# Mutational analysis of a nanobody designed against a Lactiplantibacillus HxlR-type protein

The target is an HTH hxlR-type domain-containing protein from Lactiplantibacillus.

Target sequence: MRDYSFKCEQTCPITGVTRLLSGKWNAVLIYNLFQHEVCRFSDFSNNFDNLSPRMLALKLAELEQAGLIVKKVYPVMPPKTEYRLTAYGQTLRPVIDAMVAWSEADNARQAANQGA

Starting nanobody, numbered sequentially along the chain: QVQLQESGGGLVQAGSSLRLACAATGSILDVSVMGWYRQAPGKQRGMVAIISKNGDAEYADSVKGRFTISRDNAKNTVYLQMNSLKPEDTATYYCHAVAQPRGSRRRRYGVYWGQGTQVTVSS

Modelled complex:
């Protein structure tokens, strides 16, 4: 991967959020936690056909390590694991809202262009 | 639209306590997260504590065990109880909120900051 030719000071102001929301799945997982407050692992795995359970576990661990989500493991058989946004994770609400708003407008633009 | 009004800062001796308050006012539909950040001269603004509507709170390591954040959801007000104050706690303290104003489009949360209140801790 090449280094970029354009750099902000020591860190680009957008790098914090792009680091947290990098890749295909991080924003999607966070969005669903806003929609559903508390999610089980199976809620994610059942709703995303092209996200393997192994990759899902890695992404959830990544978000937990970043402090955005917390998991709770219940001592039952089989073990029940639930995920929710931390207070820190909840500070992303305006970012997620903006991403959704942009995506909805872009879907409308694409629909209009396919009719042209 | 949404305004944050801080109070409670001042000059105190090391070991003393202070209680900060911040009310979110204006036409507000919902307040998701409230909290406090601080900035000392020559330093970057840093998180002190944040709290969600359900009471989930996070603290900076440097204040754990000494500071307690709480909120009154009915008044859209956040509090910071600061005990065992140290000279290193000297900073401007800024109220922070993630909130949805009334009359905005749905799903339009924004970030709001107060003007800051000075806390000075003398040794």
């Amino acid at each position: 991967m090449r280094d970029y030719s354009f750099k902000c000071e020591q860190t680009c102001p957008i790098t914090g959020v792009t680091r947290l929301l990098s890749g295909k799945w991080n924003a999607v997982l966070i969005y669903n936690l806003f929609q559903h407050e508390v999610c089980r692992f199976s809620d994610f795995s059942n709703n995303f056909d092209n996200l393997s359970p192994r990759m899902l576990a890695l992404k959830l661990a990544e978000l937990e390590q970043a402090g955005l989500i917390v998991k709770k493991v219940y001592p039952v058989m089989p073990p029940k694991t639930e995920y929710r946004l931390t207070a820190y994770g909840q500070t992303l609400r305006p970012v997620i809202d903006a991403m959704v708003a942009w995506s909805e407008a872009d879907n409308a633009r694409q629909a209009a262009n396919q009719g042209a | 639209q949404v305004q944050l009004q801080e109070s409670g800062g001042g000059l105190v001796q090391a070991g003393s306590s202070l209680r900060l308050a911040c009310a979110a006012t204006g036409s507000i539909l919902d307040v998701s997260v409230m909290g406090w950040y601080r900035q000392a001269p020559g330093k970057q603004r840093g998180m002190v504590a944040i709290i969600s509507k359900n009471g989930d709170a996070e603290y900076a390591d440097s204040v754990k065990g000494r500071f307690t954040i709480s909120r009154d959801n009915a008044k859209n007000t956040v509090y910071l109880q600061m005990n065992s104050l140290k000279p290193e706690d000297t900073a401007t303290y800024y109220c922070h909120a993630v909130a949805q104003p009334r009359g905005s489009r749905r799903r339009r949360y924004g970030v709001y900051w107060g003007q800051g209140t000075q806390v000075t801790v003398s040794s």

All structures and binding outcomes described here are computed predictions, and none has been measured.

Round 1. Mutating Tyr109 to Asn in the binder's CDR3 is predicted to weaken binding relative to the starting design, which remains the reference. Tyr109 lies against target Arg93 and makes a backbone hydrogen bond to target Asp97, whereas the Asn variant cannot be placed reliably on the target. Asn could form the same backbone bond, so the missing aromatic ring is the likelier cause.

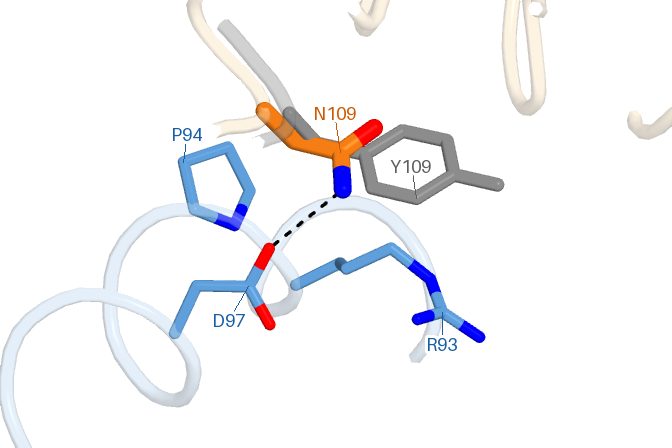
Binder Tyr109 to Asn near target Arg93, Pro94 and Asp97, with the old side chain in gray, the new one in orange and target residues in blue. Throughout, dashed lines are the polar contacts of just the one model drawn; the discussion ignores those that don't recur across predictions.

Round 2. With Val33 to Ser, Arg107 to Trp and Val111 to Tyr combined, predicted affinity falls, and the set is discarded. In the reference, Val33 in CDR1 contacts target Gln90 and Thr91, while in CDR3 Arg107 grazes target Asp97 and Val111 rests on target Pro94. The variant has no dependable binding mode. Ser would offer less nonpolar surface than Val, but this round cannot separate the three effects.

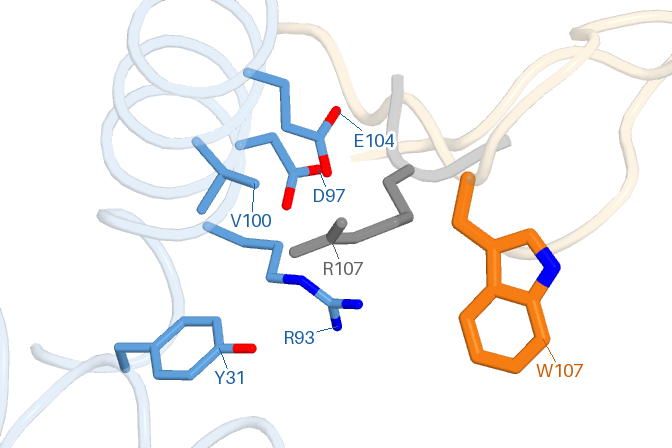
Binder Arg107 to Trp, with target Tyr31, Arg93, Asp97, Val100 and Glu104.

Round 3. Val33 to His gives a far poorer predicted binder, and Val stays. The compact valine fits against target Gln90 and Thr91, but with His the position of the nanobody becomes uncertain. A larger, more polar ring probably cannot be accommodated so close to the target helix.

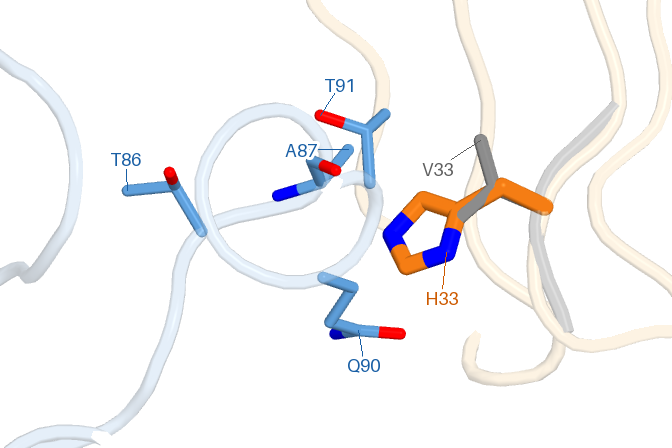
Binder Val33 to His, overlaid on the reference pose, with target Thr86, Ala87, Gln90 and Thr91.

Round 4. The CDR3 mutations Val98 to Ala, Tyr109 to Asp and Gly110 to Arg are together predicted to be severely damaging and are dropped. Beforehand, Val98 sits against target Pro94, Gly110 just reaches it, and Tyr109 engages target Arg93 and Asp97. Afterward, no convincing complex forms in the model. Reduced nonpolar packing and a negative charge near target Asp97 are plausible causes, though neither is tested alone.

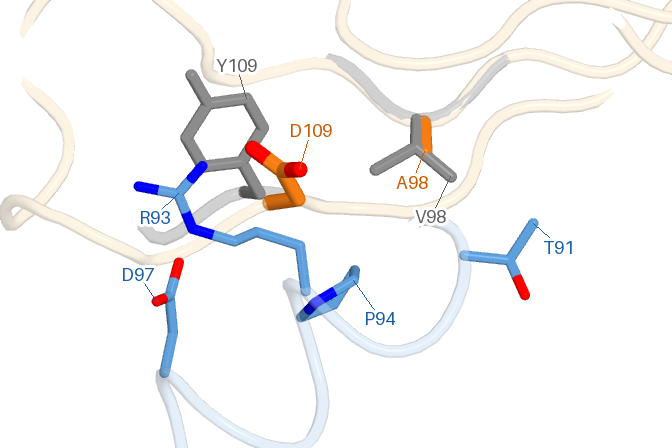
Binder Tyr109 to Asp and Val98 to Ala, overlaid on the reference pose, with target Thr91, Arg93, Pro94 and Asp97.

Round 5. Val111 to Tyr on its own is predicted to strengthen binding, and this variant becomes the reference. Tyr preserves the packing against target Pro94 and adds a hydrogen bond to the backbone of target Thr91. Aromatic rings pair well with proline, and the hydroxyl offers a polar link that Val cannot make, which probably explains the gain. The setback in round 2 therefore seems to involve the accompanying mutations.

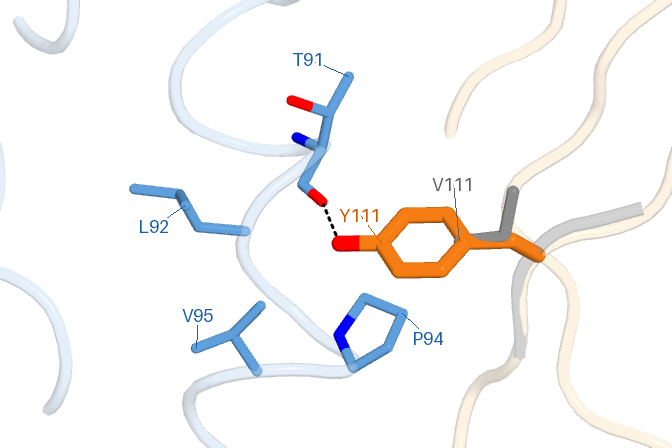
Binder Val111 to Tyr, with target Thr91, Leu92, Pro94 and Val95.

Round 6. When Ser52 to Asp, Arg107 to Lys and Gly110 to Tyr are added, the modelled interface improves, and all three enter the reference. In CDR2, Asp52 retains the serine's contact with target Ala87 and gains a hydrogen bond to target Gln90, whose amide is a natural partner for a carboxylate. Lys107 brushes target Arg93 and Asp97, where Arg had no consistent contact in the round 5 design. Tyr110, like Gly, only skims target Pro94. The new bond is the most visible change, but the benefit belongs to the set.

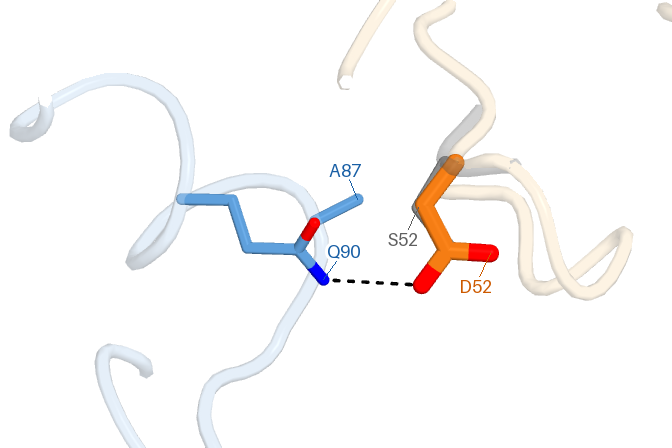
Binder Ser52 to Asp, with target Ala87 and Gln90.

Round 7. Glu58 to Ser in CDR2 leaves predicted affinity about level, so the reference stands. Glu58 lies against target Ala87 and Tyr88 and hydrogen-bonds to their backbone, while the shorter Ser keeps these interactions only with Tyr88. Binder Met47 now meets target Tyr88, and binder Ile50 trades that residue for target Thr91. Binder Asp52 and Arg108 lose their packing with target Ala87 and Asp97, respectively. The gains may offset the losses.

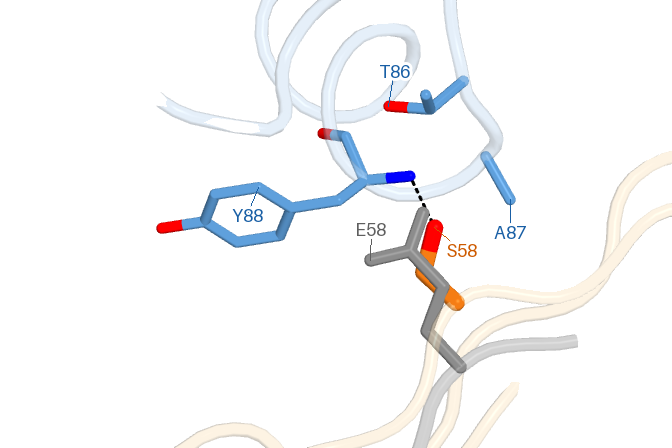
Binder Glu58 to Ser, with target Thr86, Ala87 and Tyr88.

Round 8. Glu58 to Asp is predicted to be tolerated, without a gain that would change the reference. Asp still hydrogen-bonds to the backbone of target Ala87 and Tyr88 but, being one methylene shorter, no longer packs against them. Together with round 7, this suggests that the packing by Glu58 contributes little.

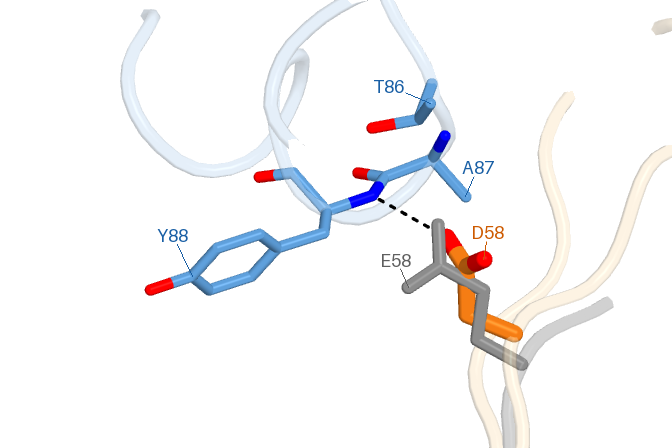
Binder Glu58 to Asp, with target Thr86, Ala87 and Tyr88.

Round 9. Ser32 to Asn in CDR1 yields a comparable predicted binder and is not retained. Ser makes only glancing contact with target Gln90, whereas Asn reaches far enough to hydrogen-bond to it. Binder Asp52 meanwhile loses its own bond to that glutamine, so the mutation appears to exchange one partner for another.

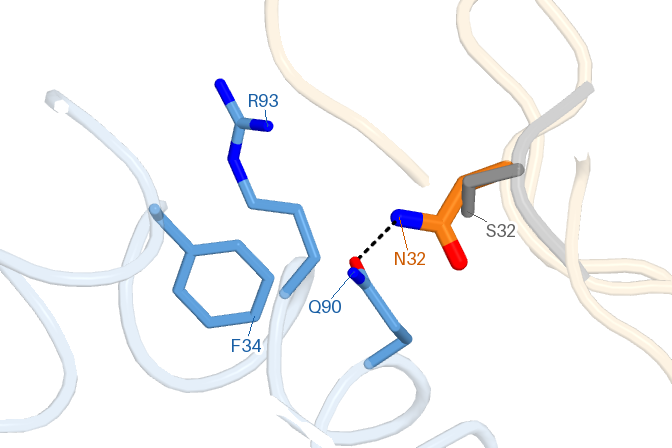
Binder Ser32 to Asn, with target Phe34, Gln90 and Arg93.

Round 10. On mutation of Asp52 to Arg, predicted affinity falls sharply, and Asp is kept. Asp52 sits against target Ala87 and bonds to target Gln90, while the Arg variant has no reliable placement. Both Ser and Asp fit here, which suggests that the site needs a short side chain, although the reversed charge may also matter.

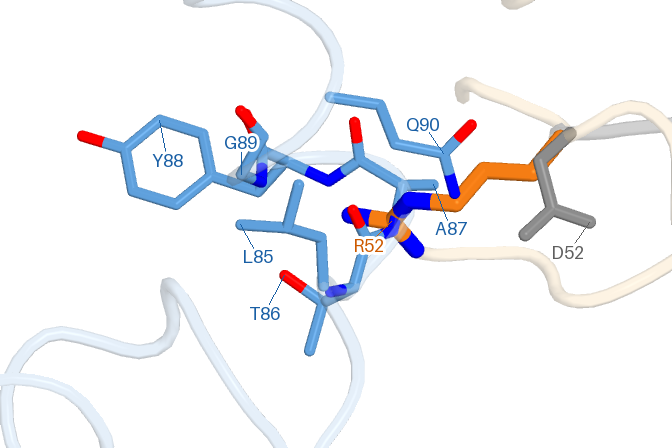
Binder Asp52 to Arg, overlaid on the reference pose, with target Leu85 through Gln90.

Round 11. Ala57 to Thr in CDR2 is predicted to be neutral, leaving the reference as it is. Neither side chain contacts the target consistently. The hydrogen bond from binder Asp52 to target Gln90 disappears again, this time with no replacement, which cautions against crediting that bond alone for round 6.

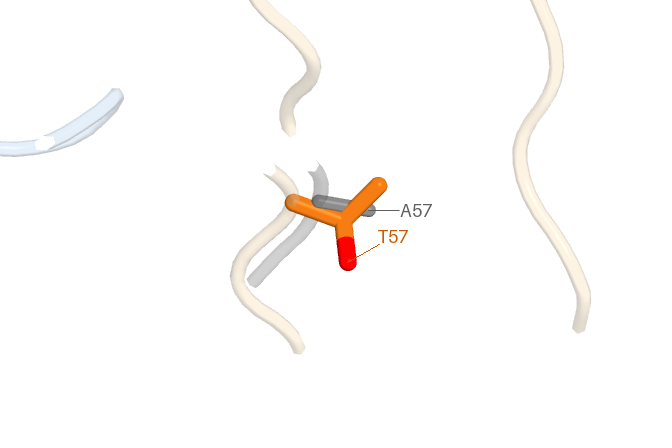
Binder Ala57 to Thr, with no target residue close enough to be drawn.

Round 12. With Ile50 to His, Tyr109 to Arg and Tyr111 to Trp, the modelled interface deteriorates greatly, and none is carried forward. In the reference, Ile50 in CDR2 covers target Ala87 and Tyr88, Tyr109 lies along target Arg93 and Pro94 with a backbone bond to Asp97, and Tyr111 engages target Thr91 and Pro94. The variant settles into no clear arrangement. Added polarity at position 50, repulsion between Arg109 and target Arg93, or loss of the Tyr111 hydroxyl could each contribute.

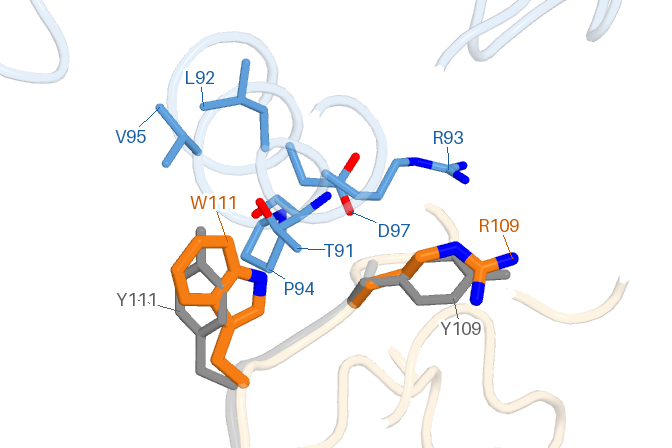
Binder Tyr111 to Trp and Tyr109 to Arg, overlaid on the reference pose, with target Thr91 through Val95 and Asp97.

Round 13. Tyr111 to Arg is predicted to weaken binding greatly and is rejected. Tyr combines packing on target Pro94 with a bond to the backbone of target Thr91, whereas the Arg complex is too uncertain for contacts to be assigned. Arg can donate hydrogen bonds, but its flexible, charged chain is probably a poor substitute for either Tyr or Val against proline.

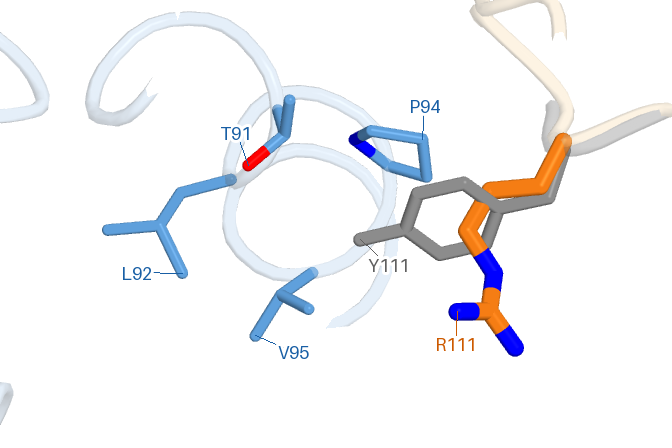
Binder Tyr111 to Arg, overlaid on the reference pose, with target Thr91, Leu92, Pro94 and Val95.

Round 14. Tyr111 to His makes a much poorer predicted binder, so Tyr remains. His still rests on target Pro94 but lacks the hydrogen bond to the backbone of target Thr91. A ring alone thus seems insufficient. Val also packs here without bonding, and both comparisons point to the reach of the tyrosine hydroxyl.

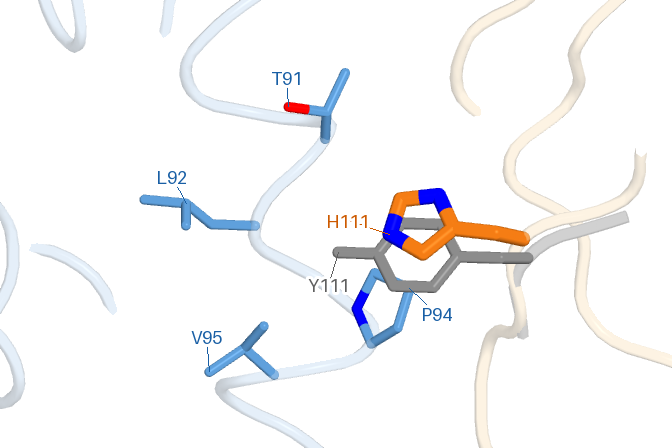
Binder Tyr111 to His, with target Thr91, Leu92, Pro94 and Val95.

Round 15. Glu58 to Asp, Val98 to Ile and Gln100 to Leu are jointly predicted to be tolerated, and the reference is unchanged. Of the glutamate's contacts, Asp58 keeps only the bond to the backbone of target Tyr88. Ile98 meets target Thr91 and Pro94, as Val does in the reference, and binder position 100 has no steady contact in either form. Binder Tyr109 loses its packing with target Pro94 at no evident net cost.

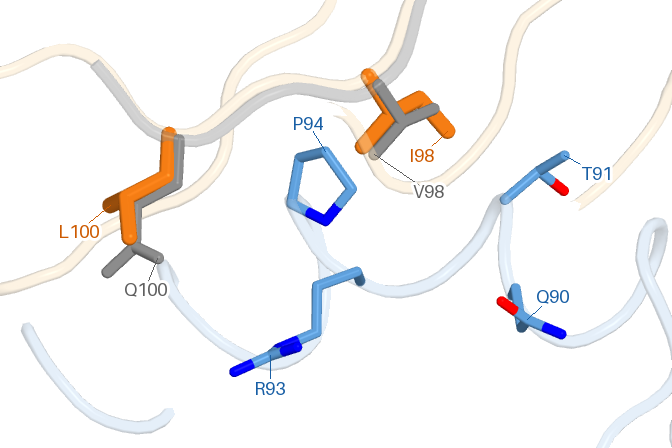
Binder Val98 to Ile and Gln100 to Leu, with target Gln90, Thr91, Arg93 and Pro94.

Round 16. Ser32 to Phe is predicted to be damaging and is set aside. Where Ser scarcely reaches target Gln90, Phe presses against target Phe34, Gln90 and Arg93. However, packing is lost between binder Asp52 and target Ala87, and between binder Tyr109 and target Pro94. Each loss also occurs in a neutral round, so neither alone explains the result. The bulky ring may shift the binder or sit unfavorably against the polar side chains.

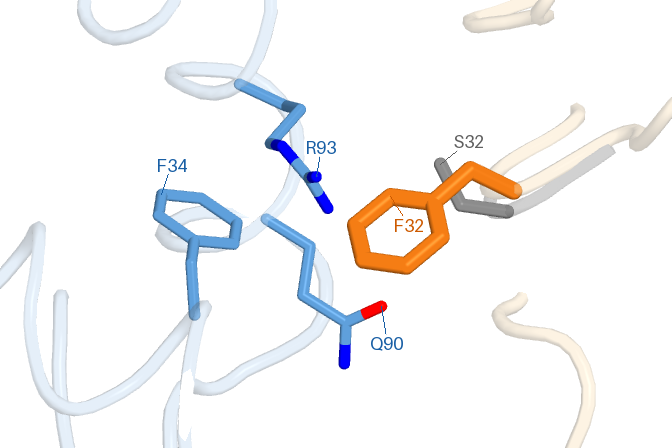
Binder Ser32 to Phe, with target Phe34, Gln90 and Arg93.

Round 17. After Leu29 to Ser, Ser32 to Asn and Val98 to Ile, predicted affinity is essentially unchanged, and the reference holds. Position 29 in CDR1 has no regular target contact before or after. Asn32 turns a marginal contact with target Gln90 into a hydrogen bond, and Ile98 preserves the packing with target Thr91 and Pro94. Binder Tyr109 again comes off that proline. As in round 9, the bond from Asn32 comes with no net benefit.

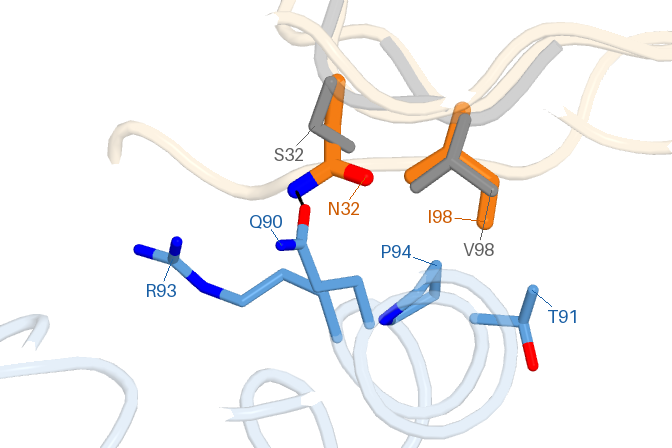
Binder Val98 to Ile and Ser32 to Asn, with target Gln90, Thr91, Arg93 and Pro94.

Round 18. With Arg108 to Ile in CDR3, the modelled interface deteriorates, and Arg is retained. Arg108 lies against target Asp97, which Ile hardly reaches, and binder Tyr109 loses its packing with target Pro94. A long, positive side chain probably suits this acidic neighbor better than a branched hydrocarbon. The packing alone may not be decisive, since Arg108 loses it in round 7 without a net penalty.

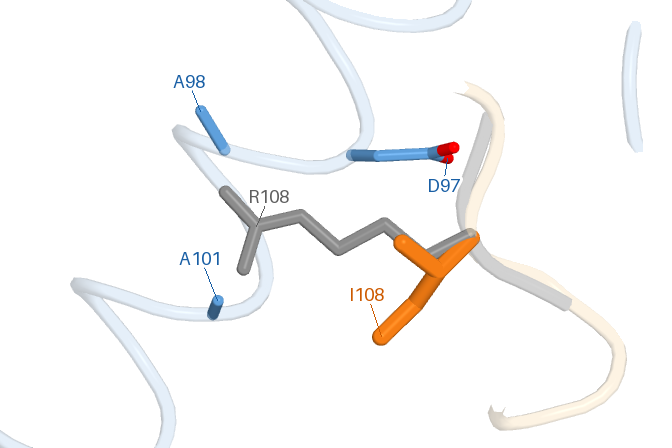
Binder Arg108 to Ile, with target Asp97, Ala98 and Ala101.

The best design overall is the reference established in round 6, carrying Ser52 to Asp, Arg107 to Lys, Gly110 to Tyr and Val111 to Tyr. It is a far better predicted binder than the starting design, although its interface is modelled with only moderate confidence.

Final nanobody: QVQLQESGGGLVQAGSSLRLACAATGSILDVSVMGWYRQAPGKQRGMVAIIDKNGDAEYADSVKGRFTISRDNAKNTVYLQMNSLKPEDTATYYCHAVAQPRGSRRKRYYYYWGQGTQVTVSS

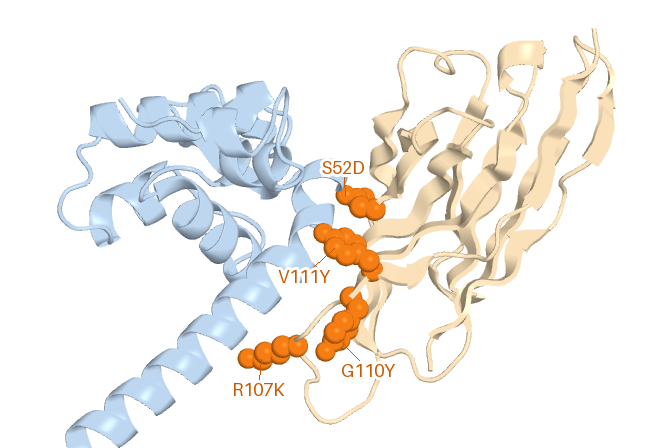
The whole final complex, with the target in pale blue, the binder in pale orange and the side chains that differ from the start as orange spheres.

The predictions favor a binder that covers the target's helical stretch from Ala87 to Asp97 with close packing and hydrogen bonds to its backbone. The clearest preference is for Tyr at binder position 111, which both rests on target Pro94 and bonds to the backbone of target Thr91. Val is less favorable there, and His and Arg fall far short of Tyr. Elsewhere in CDR3, the models favor aromatic Tyr109 against target Arg93, positively charged Arg108 beside target Asp97, and a branched nonpolar residue, Val or Ile, at position 98.

Around target Ala87 to Thr91, the predictions favor a compact Val at binder position 33 and a short polar residue such as Asp at 52. Binder Ile50 supplies nonpolar packing, though it is never varied alone, and position 58 accepts Glu, Asp or Ser, each of which bonds to the target backbone. Binder position 32 accepts Ser or Asn, while 29, 57 and 100 lack steady contacts and show no benefit from the mutations tried. The models argue against bulky replacements at binder positions 32, 33 and 52, against giving up the tyrosines at 109 and 111, and against exchanging Arg108 for a nonpolar residue such as Ile.